# Mutating a nanobody against a Terriglobia monooxygenase

The target is antibiotic biosynthesis monooxygenase from Terriglobia.

Target sequence: MIVLKVDMVVKPGTEEKCREYIHILQENSRQEPGCMLYIGHQSTEDSRKFMFYEQYRDHAALEAHRNAPYFQQYVNAGLDTIMEERSRDLYRAVE

Starting nanobody, numbered sequentially along the chain: QVQLVESGGGLVQAGGSLRLSCAASGFTVSDADSWWYRQAPGKEREWVAAINMAGDGTWYADSVKGRFTISRDNAKNTVYLQMNSLKPEDTAVYYCNVLLRITPRFERSYWGQGTQVTVSA

The predicted pose of the binder on its target:
Amino acid sequence: MIVLKVDMVVKPGTEEKCREYIHILQENSRQEPGCMLYIGHQSTEDSRKFMFYEQYRDHAALEAHRNAPYFQQYVNAGLDTIMEERSRDLYRAVE
Amino acid sequence: QVQLVESGGGLVQAGGSLRLSCAASGFTVSDADSWWYRQAPGKEREWVAAINMAGDGTWYADSVKGRFTISRDNAKNTVYLQMNSLKPEDTAVYYCNVLLRITPRFERSYWGQGTQVTVSA
Repeated sequence: MIVLKVDMVVKPGTEEKCREYIHILQENSRQEPGCMLYIGHQSTEDSRKFMFYEQYRDHAALEAHRNAPYFQQYVNAGLDTIMEERSRDLYRAVE
Repeated sequence: QVQLVESGGGLVQAGGSLRLSCAASGFTVSDADSWWYRQAPGKEREWVAAINMAGDGTWYADSVKGRFTISRDNAKNTVYLQMNSLKPEDTAVYYCNVLLRITPRFERSYWGQGTQVTVSA
């Protein structure tokens, strides 16, 4: 199991658009067999800060997510258009 | 130091054409996704055209499809917006924006200062 943490700051005035993209991405990712958990979050202190917490069975499942049919529409033509800053970190569960 | 400098704006009659240029320095344009945005007085800034890092994907807002073309010249480190069939509604400040891959895990957006486009009836 691998965890992807995505931290984002969106452009000013795009917070509602970001929430819309998050809802759609959550619904679609939940249907992927290898995506175990996919939750978007908005900061309680800075409305432009968002975070995804994502769990995948393995690296192949993560790659399948990045190649999903909806990914281009809602990430490449969606989230990426409103992105100010983004970072990604990978984690493994500690046994 | 990352810089984006727009040029090519001006006054043009409706139906006319302009080509905007965004000259990049401090990074290579093929390491970034690029956009043109515009902002009319009293309106929110909106994206109108995009080109991905690889240069093989382009996207347009519905209001400009078929009239505007985004392109990139990697040798000149420059992104272009060809604007045809201009309308008074296209009057705005046009901004170049990039989402630059600084590391494999970190991206940051940078903006130019903008160039004015005015379309007279």

All structures and outcomes here are computed predictions, and none has been confirmed by experiment.

## Trial 1: F106M

F106M, in the nanobody's CDR3, is predicted to diminish binding compared with the starting design, our first reference. Phe106 rests against the target's Glu85, whereas the methionine variant cannot be placed reliably on the target. A flexible chain may be a poor substitute for a flat ring here.

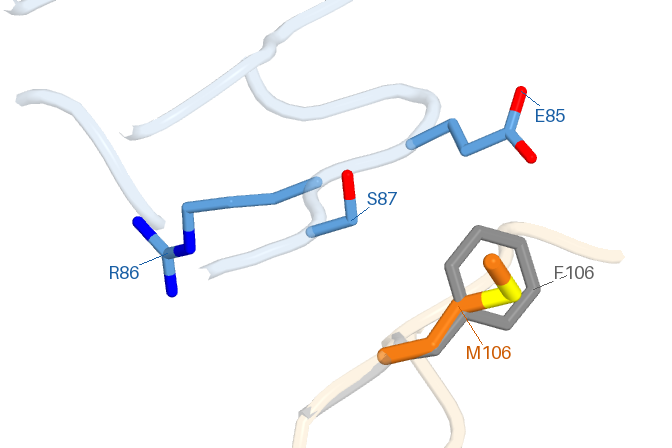
F106M beside the target's Glu85, Arg86 and Ser87, with the old side chain in gray, the new one in orange and target residues in blue. Each close-up shows one of several predicted models, with close polar atoms joined by dashes; the text goes by what most predictions agree on, which may be fewer bonds.

## Trial 2: R105L

With R105L, the modelled interaction gets weaker. Arg105 in CDR3 forms a backbone-to-backbone hydrogen bond with the target's Arg88, and the leucine variant has no dependable binding position. Leucine could make the same bond, so that contact doesn't explain the loss. Positive charge may matter near the target's Asp89.

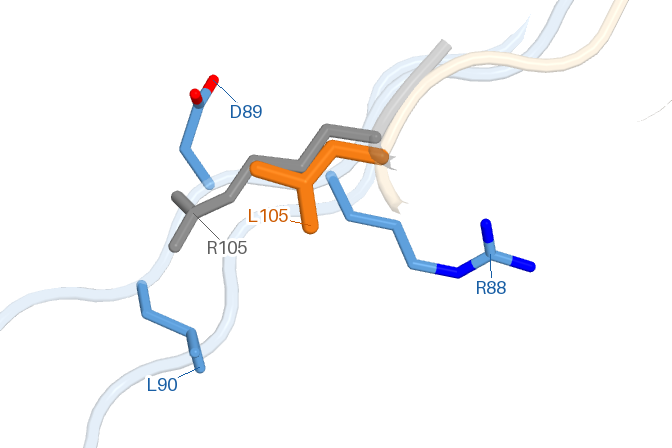
R105L with the target's Arg88, Asp89 and Leu90.

## Trial 3: F106Y

F106Y leaves predicted binding about the same. Tyrosine still lies against the target's Glu85 and adds a hydrogen bond to it, with no evident gain. Together with the methionine result, this suggests that the ring is what counts. The reference keeps Phe106.

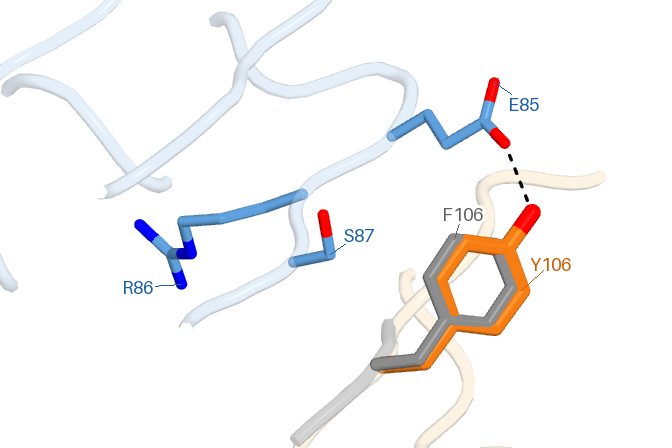
F106Y with the target's Glu85, Arg86 and Ser87.

## Trial 4: S109H

S109H is computed to be strongly unfavorable. Ser109 in CDR3 nestles against the target's Glu84, and their backbones share a hydrogen bond. With histidine, the complex becomes uncertain. Where two backbones run this close, there may be no room for a ring.

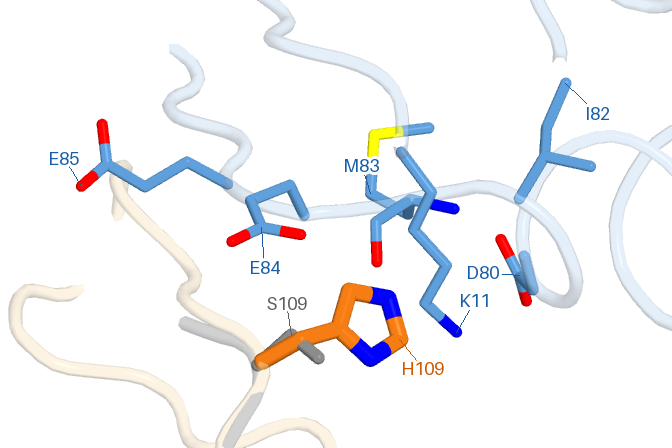
S109H, overlaid on the reference pose, with target residues including Lys11, Met83 and Glu84.

## Trial 5: N97F and L99F

Combining N97F and L99F in CDR3 gives a much poorer predicted binder, with no convincing placement. In the reference, Asn97 hydrogen-bonds to the target's Lys11 and Leu99 touches its Met83. Phenylalanine cannot supply that hydrogen bond, and both replacements add bulk. Either mutation, or both, could be responsible.

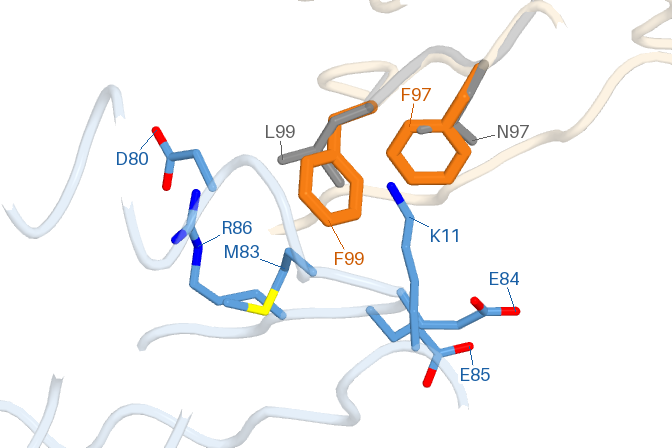
N97F and L99F, overlaid on the reference pose, with target residues including Lys11, Asp80 and Met83.

## Trial 6: W59F and R108N

The variant carrying W59F and R108N is predicted to bind far more weakly. Trp59 in CDR2 leans on Gln72 in a target helix, while Arg108 in CDR3 lies along the target's Glu85 and forms a salt bridge with it. The pair shrinks a ring and removes a charge, leaving no reliable pose. This trial cannot separate the two effects.

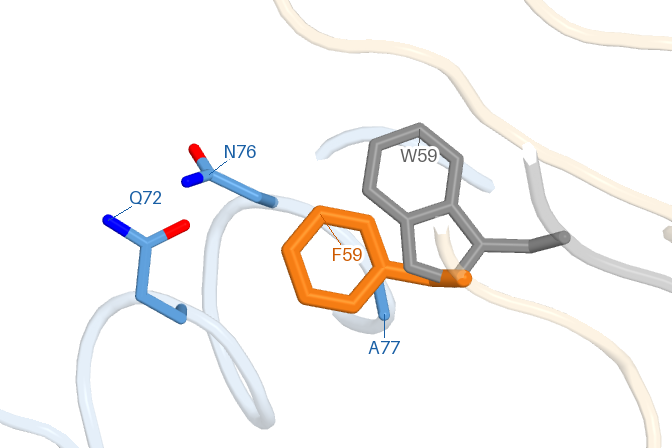
W59F with the target's Gln72, Asn76 and Ala77.

## Trial 7: R108N

R108N alone is predicted to diminish binding sharply. Asparagine is too short and neutral to reproduce arginine's salt bridge with the target's Glu85, which probably explains why the pose is again uncertain. This mutation is enough to account for the previous result, so the effect of W59F remains unknown.

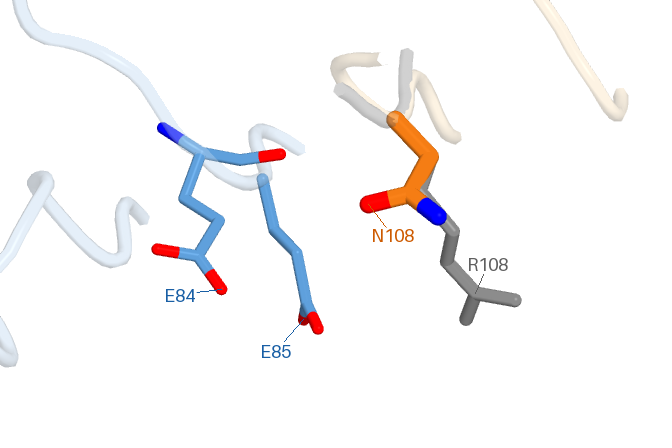
R108N with the target's Glu84 and Glu85.

## Trial 8: P104K

The modelled interaction is essentially unchanged by P104K. Neither proline nor lysine makes a lasting contact with the target from this CDR3 position, so the added charge apparently finds no partner. Pro104 stays.

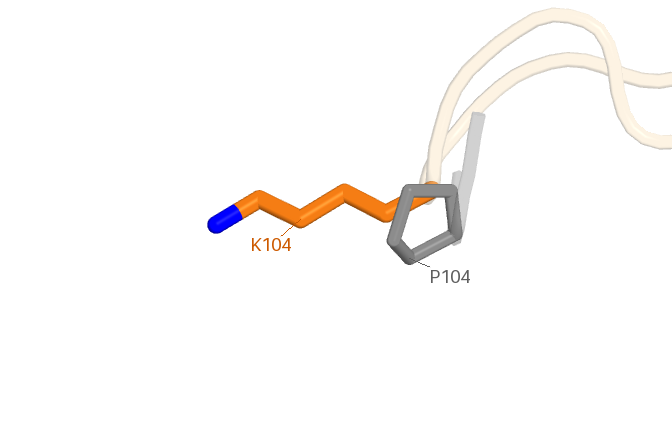
P104K, with no target residue near enough to be drawn.

## Trial 9: E107P

E107P makes a far poorer predicted binder. Glu107 in CDR3 pairs its backbone with that of the target's Arg86 and forms salt bridges with Arg86 and Arg88. Proline has neither a negative charge nor a backbone NH, and it fits poorly into paired strands. Any of these could explain why the variant lacks a credible pose.

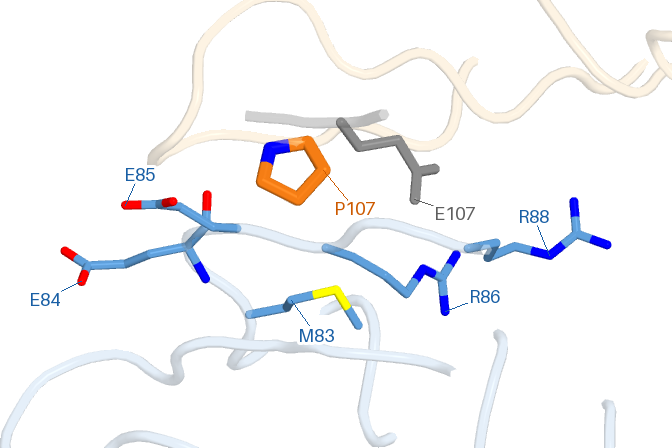
E107P with target residues including Glu85, Arg86 and Arg88.

## Trial 10: P104R and S109D

Together, P104R and S109D are computed to be highly unfavorable, and the nanobody's placement becomes unclear. Pro104 has no steady partner in the reference, but Ser109 sits against the target's Glu84, which could repel an aspartate. Since position 104 tolerates lysine, S109D is the likelier cause, although it is not tested alone.

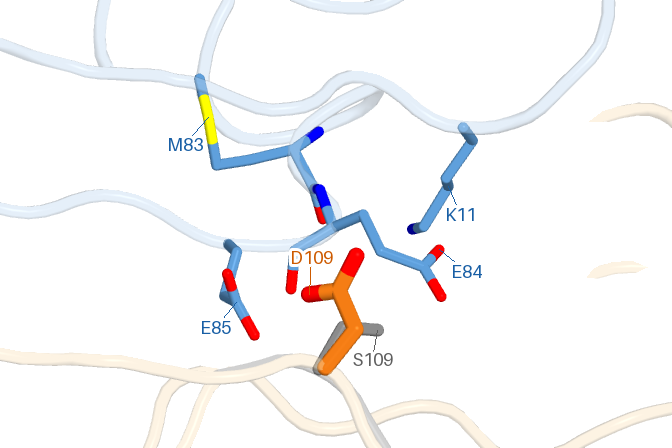
S109D, overlaid on the reference pose, with the target's Lys11, Met83, Glu84 and Glu85.

## Trial 11: W35F and E107D

Together, W35F and E107D are predicted to boost binding greatly. In CDR1, Phe35 covers the target's Asp80 and Thr81, as tryptophan does. Asp107 retains glutamate's backbone bond to the target's Arg86 and its salt bridges with Arg86 and Arg88. The nanobody's Pro104 also gains a hydrogen bond from its backbone to Arg88.

Both side chains get smaller while keeping their chemistry, which may let the surfaces fit more closely. Neither mutation can be credited separately, and both enter the new reference.

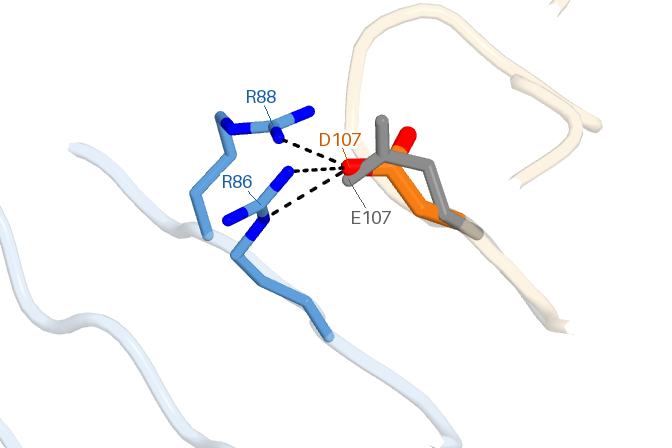
E107D with the target's Arg86 and Arg88.

## Trial 12: R105K

With R105K, the nanobody is predicted to bind more tightly. In the current reference, Arg105 has a backbone bond to the target's Arg88, rests against that residue and forms a salt bridge with Asp89. Lysine keeps the bond and the bridge but no longer rests on Arg88.

A slimmer side chain may reach the target's acid with less crowding of its positive neighbor. A role for charge would also fit the earlier loss with leucine. Lys105 is carried forward.

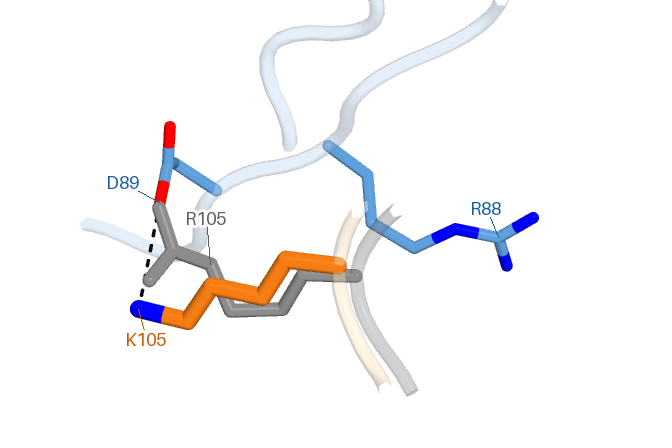
R105K with the target's Arg88 and Asp89.

## Trial 13: R108K

R108K is computed to be roughly neutral. Lysine preserves the salt bridge with the target's Glu85, though it gives up arginine's close packing there. Set beside the asparagine result, this points to a long, positive side chain as the main requirement. The reference retains Arg108.

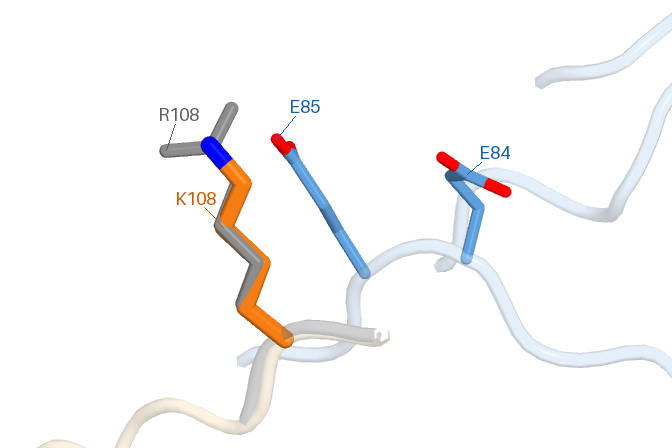
R108K with the target's Glu84 and Glu85.

## Trial 14: F106V

The modelled interaction gets much weaker with F106V. Phe106 now lies across the target's Glu85 and Ser87, while valine only grazes the stretch from Glu85 to Arg88. The nanobody's Arg108 also loses its packing against Glu85. Valine seems too short to cover the strand, and of the replacements tried here, only aromatic tyrosine matches phenylalanine.

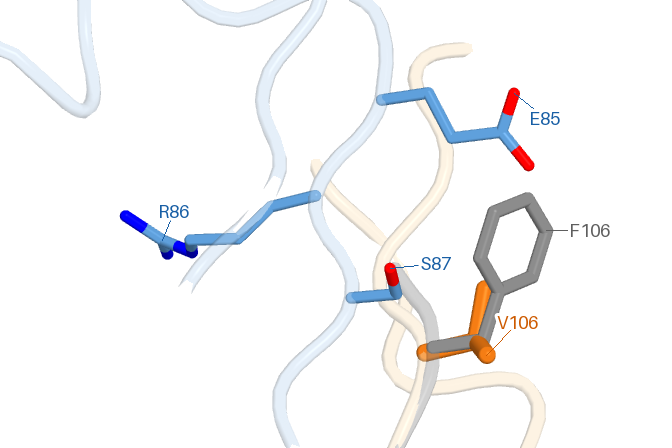
F106V with the target's Glu85, Arg86 and Ser87.

## Trial 15: F35T

F35T is predicted to diminish binding substantially. Phe35 spans the target's Asp80 and Thr81, but threonine reaches only Thr81, and the nanobody's Arg108 again stops packing against the target's Glu85. Tryptophan and phenylalanine both cover the two helix residues, so a broad ring appears to be needed.

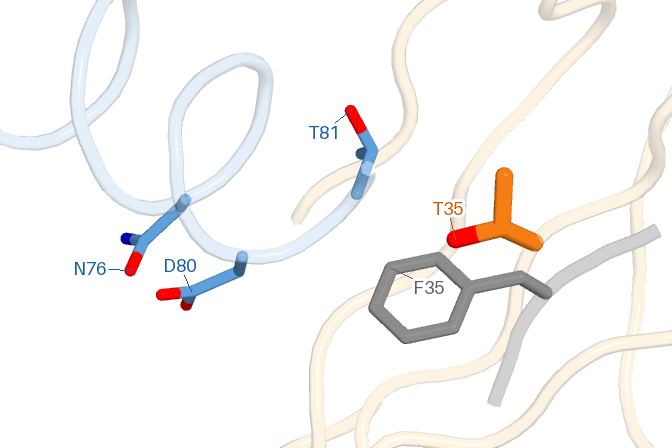
F35T with the target's Asn76, Asp80 and Thr81.

## Trial 16: D33G

D33G yields a much better predicted binder. Asp33 in CDR1 puts a negative charge near the target's Asp80, whereas glycine makes no persistent contact. Elsewhere, the nanobody's Asn52 comes to rest on the target's Asn76, and its Tyr37 recovers a hydrogen bond to the target's Lys11 seen in the starting design.

Removing the repulsion probably lets the nanobody settle against the helix, though glycine's small size and flexibility could also contribute. This variant becomes the reference.

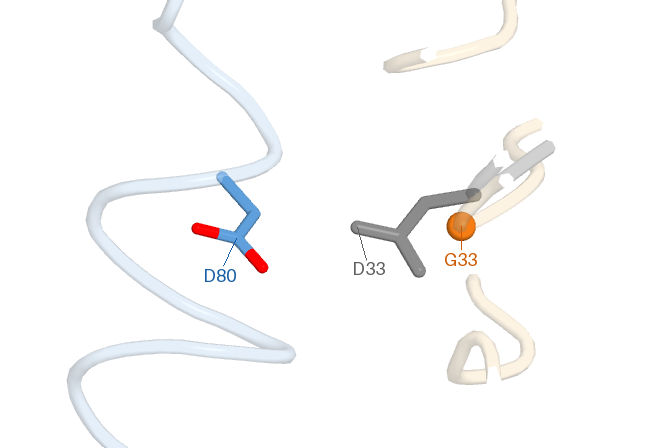
D33G with the target's Asp80.

## The resulting design

The best design carries D33G, W35F, R105K and E107D. It is predicted to bind far more tightly than the starting nanobody, and its interface is modelled with confidence.

Final sequence: QVQLVESGGGLVQAGGSLRLSCAASGFTVSDAGSFWYRQAPGKEREWVAAINMAGDGTWYADSVKGRFTISRDNAKNTVYLQMNSLKPEDTAVYYCNVLLRITPKFDRSYWGQGTQVTVSA

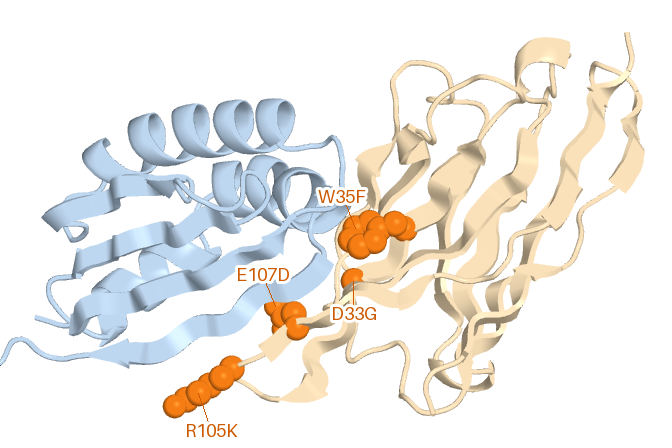
The final complex, with the target in pale blue, the nanobody in pale orange and the side chains that differ from the start as orange spheres.

## What this target wants from a binder

The predictions favor a CDR3 that runs along the target's strand from Glu84 to Asp89, held by backbone hydrogen bonds at nanobody positions 104, 105, 107 and 109. Its side chains complement the strand's charges: lysine at 105 for Asp89, an acid at 107 for Arg86 and Arg88, and arginine or lysine at 108 for Glu85. Position 106 suits an aromatic ring, and 109 does best with its small, neutral serine.

Against the target's helical surface, the predictions favor a ring at 35 over Asp80 and Thr81, with glycine in place of the acid at 33. The nanobody's Trp47, Asn52, Trp59 and Leu99 add packing, while its Tyr37, Asn97 and Trp111 surround the target's Lys11. None of these supporting positions is mutated alone, so their individual importance is unknown.

The modelled results argue against placing an acid beside the target's Asp80, removing the positive charge at 105 or 108, or giving up the ring at 35 or 106. They also disfavor proline at 107, bulk at 109, and phenylalanines at 97 and 99 together.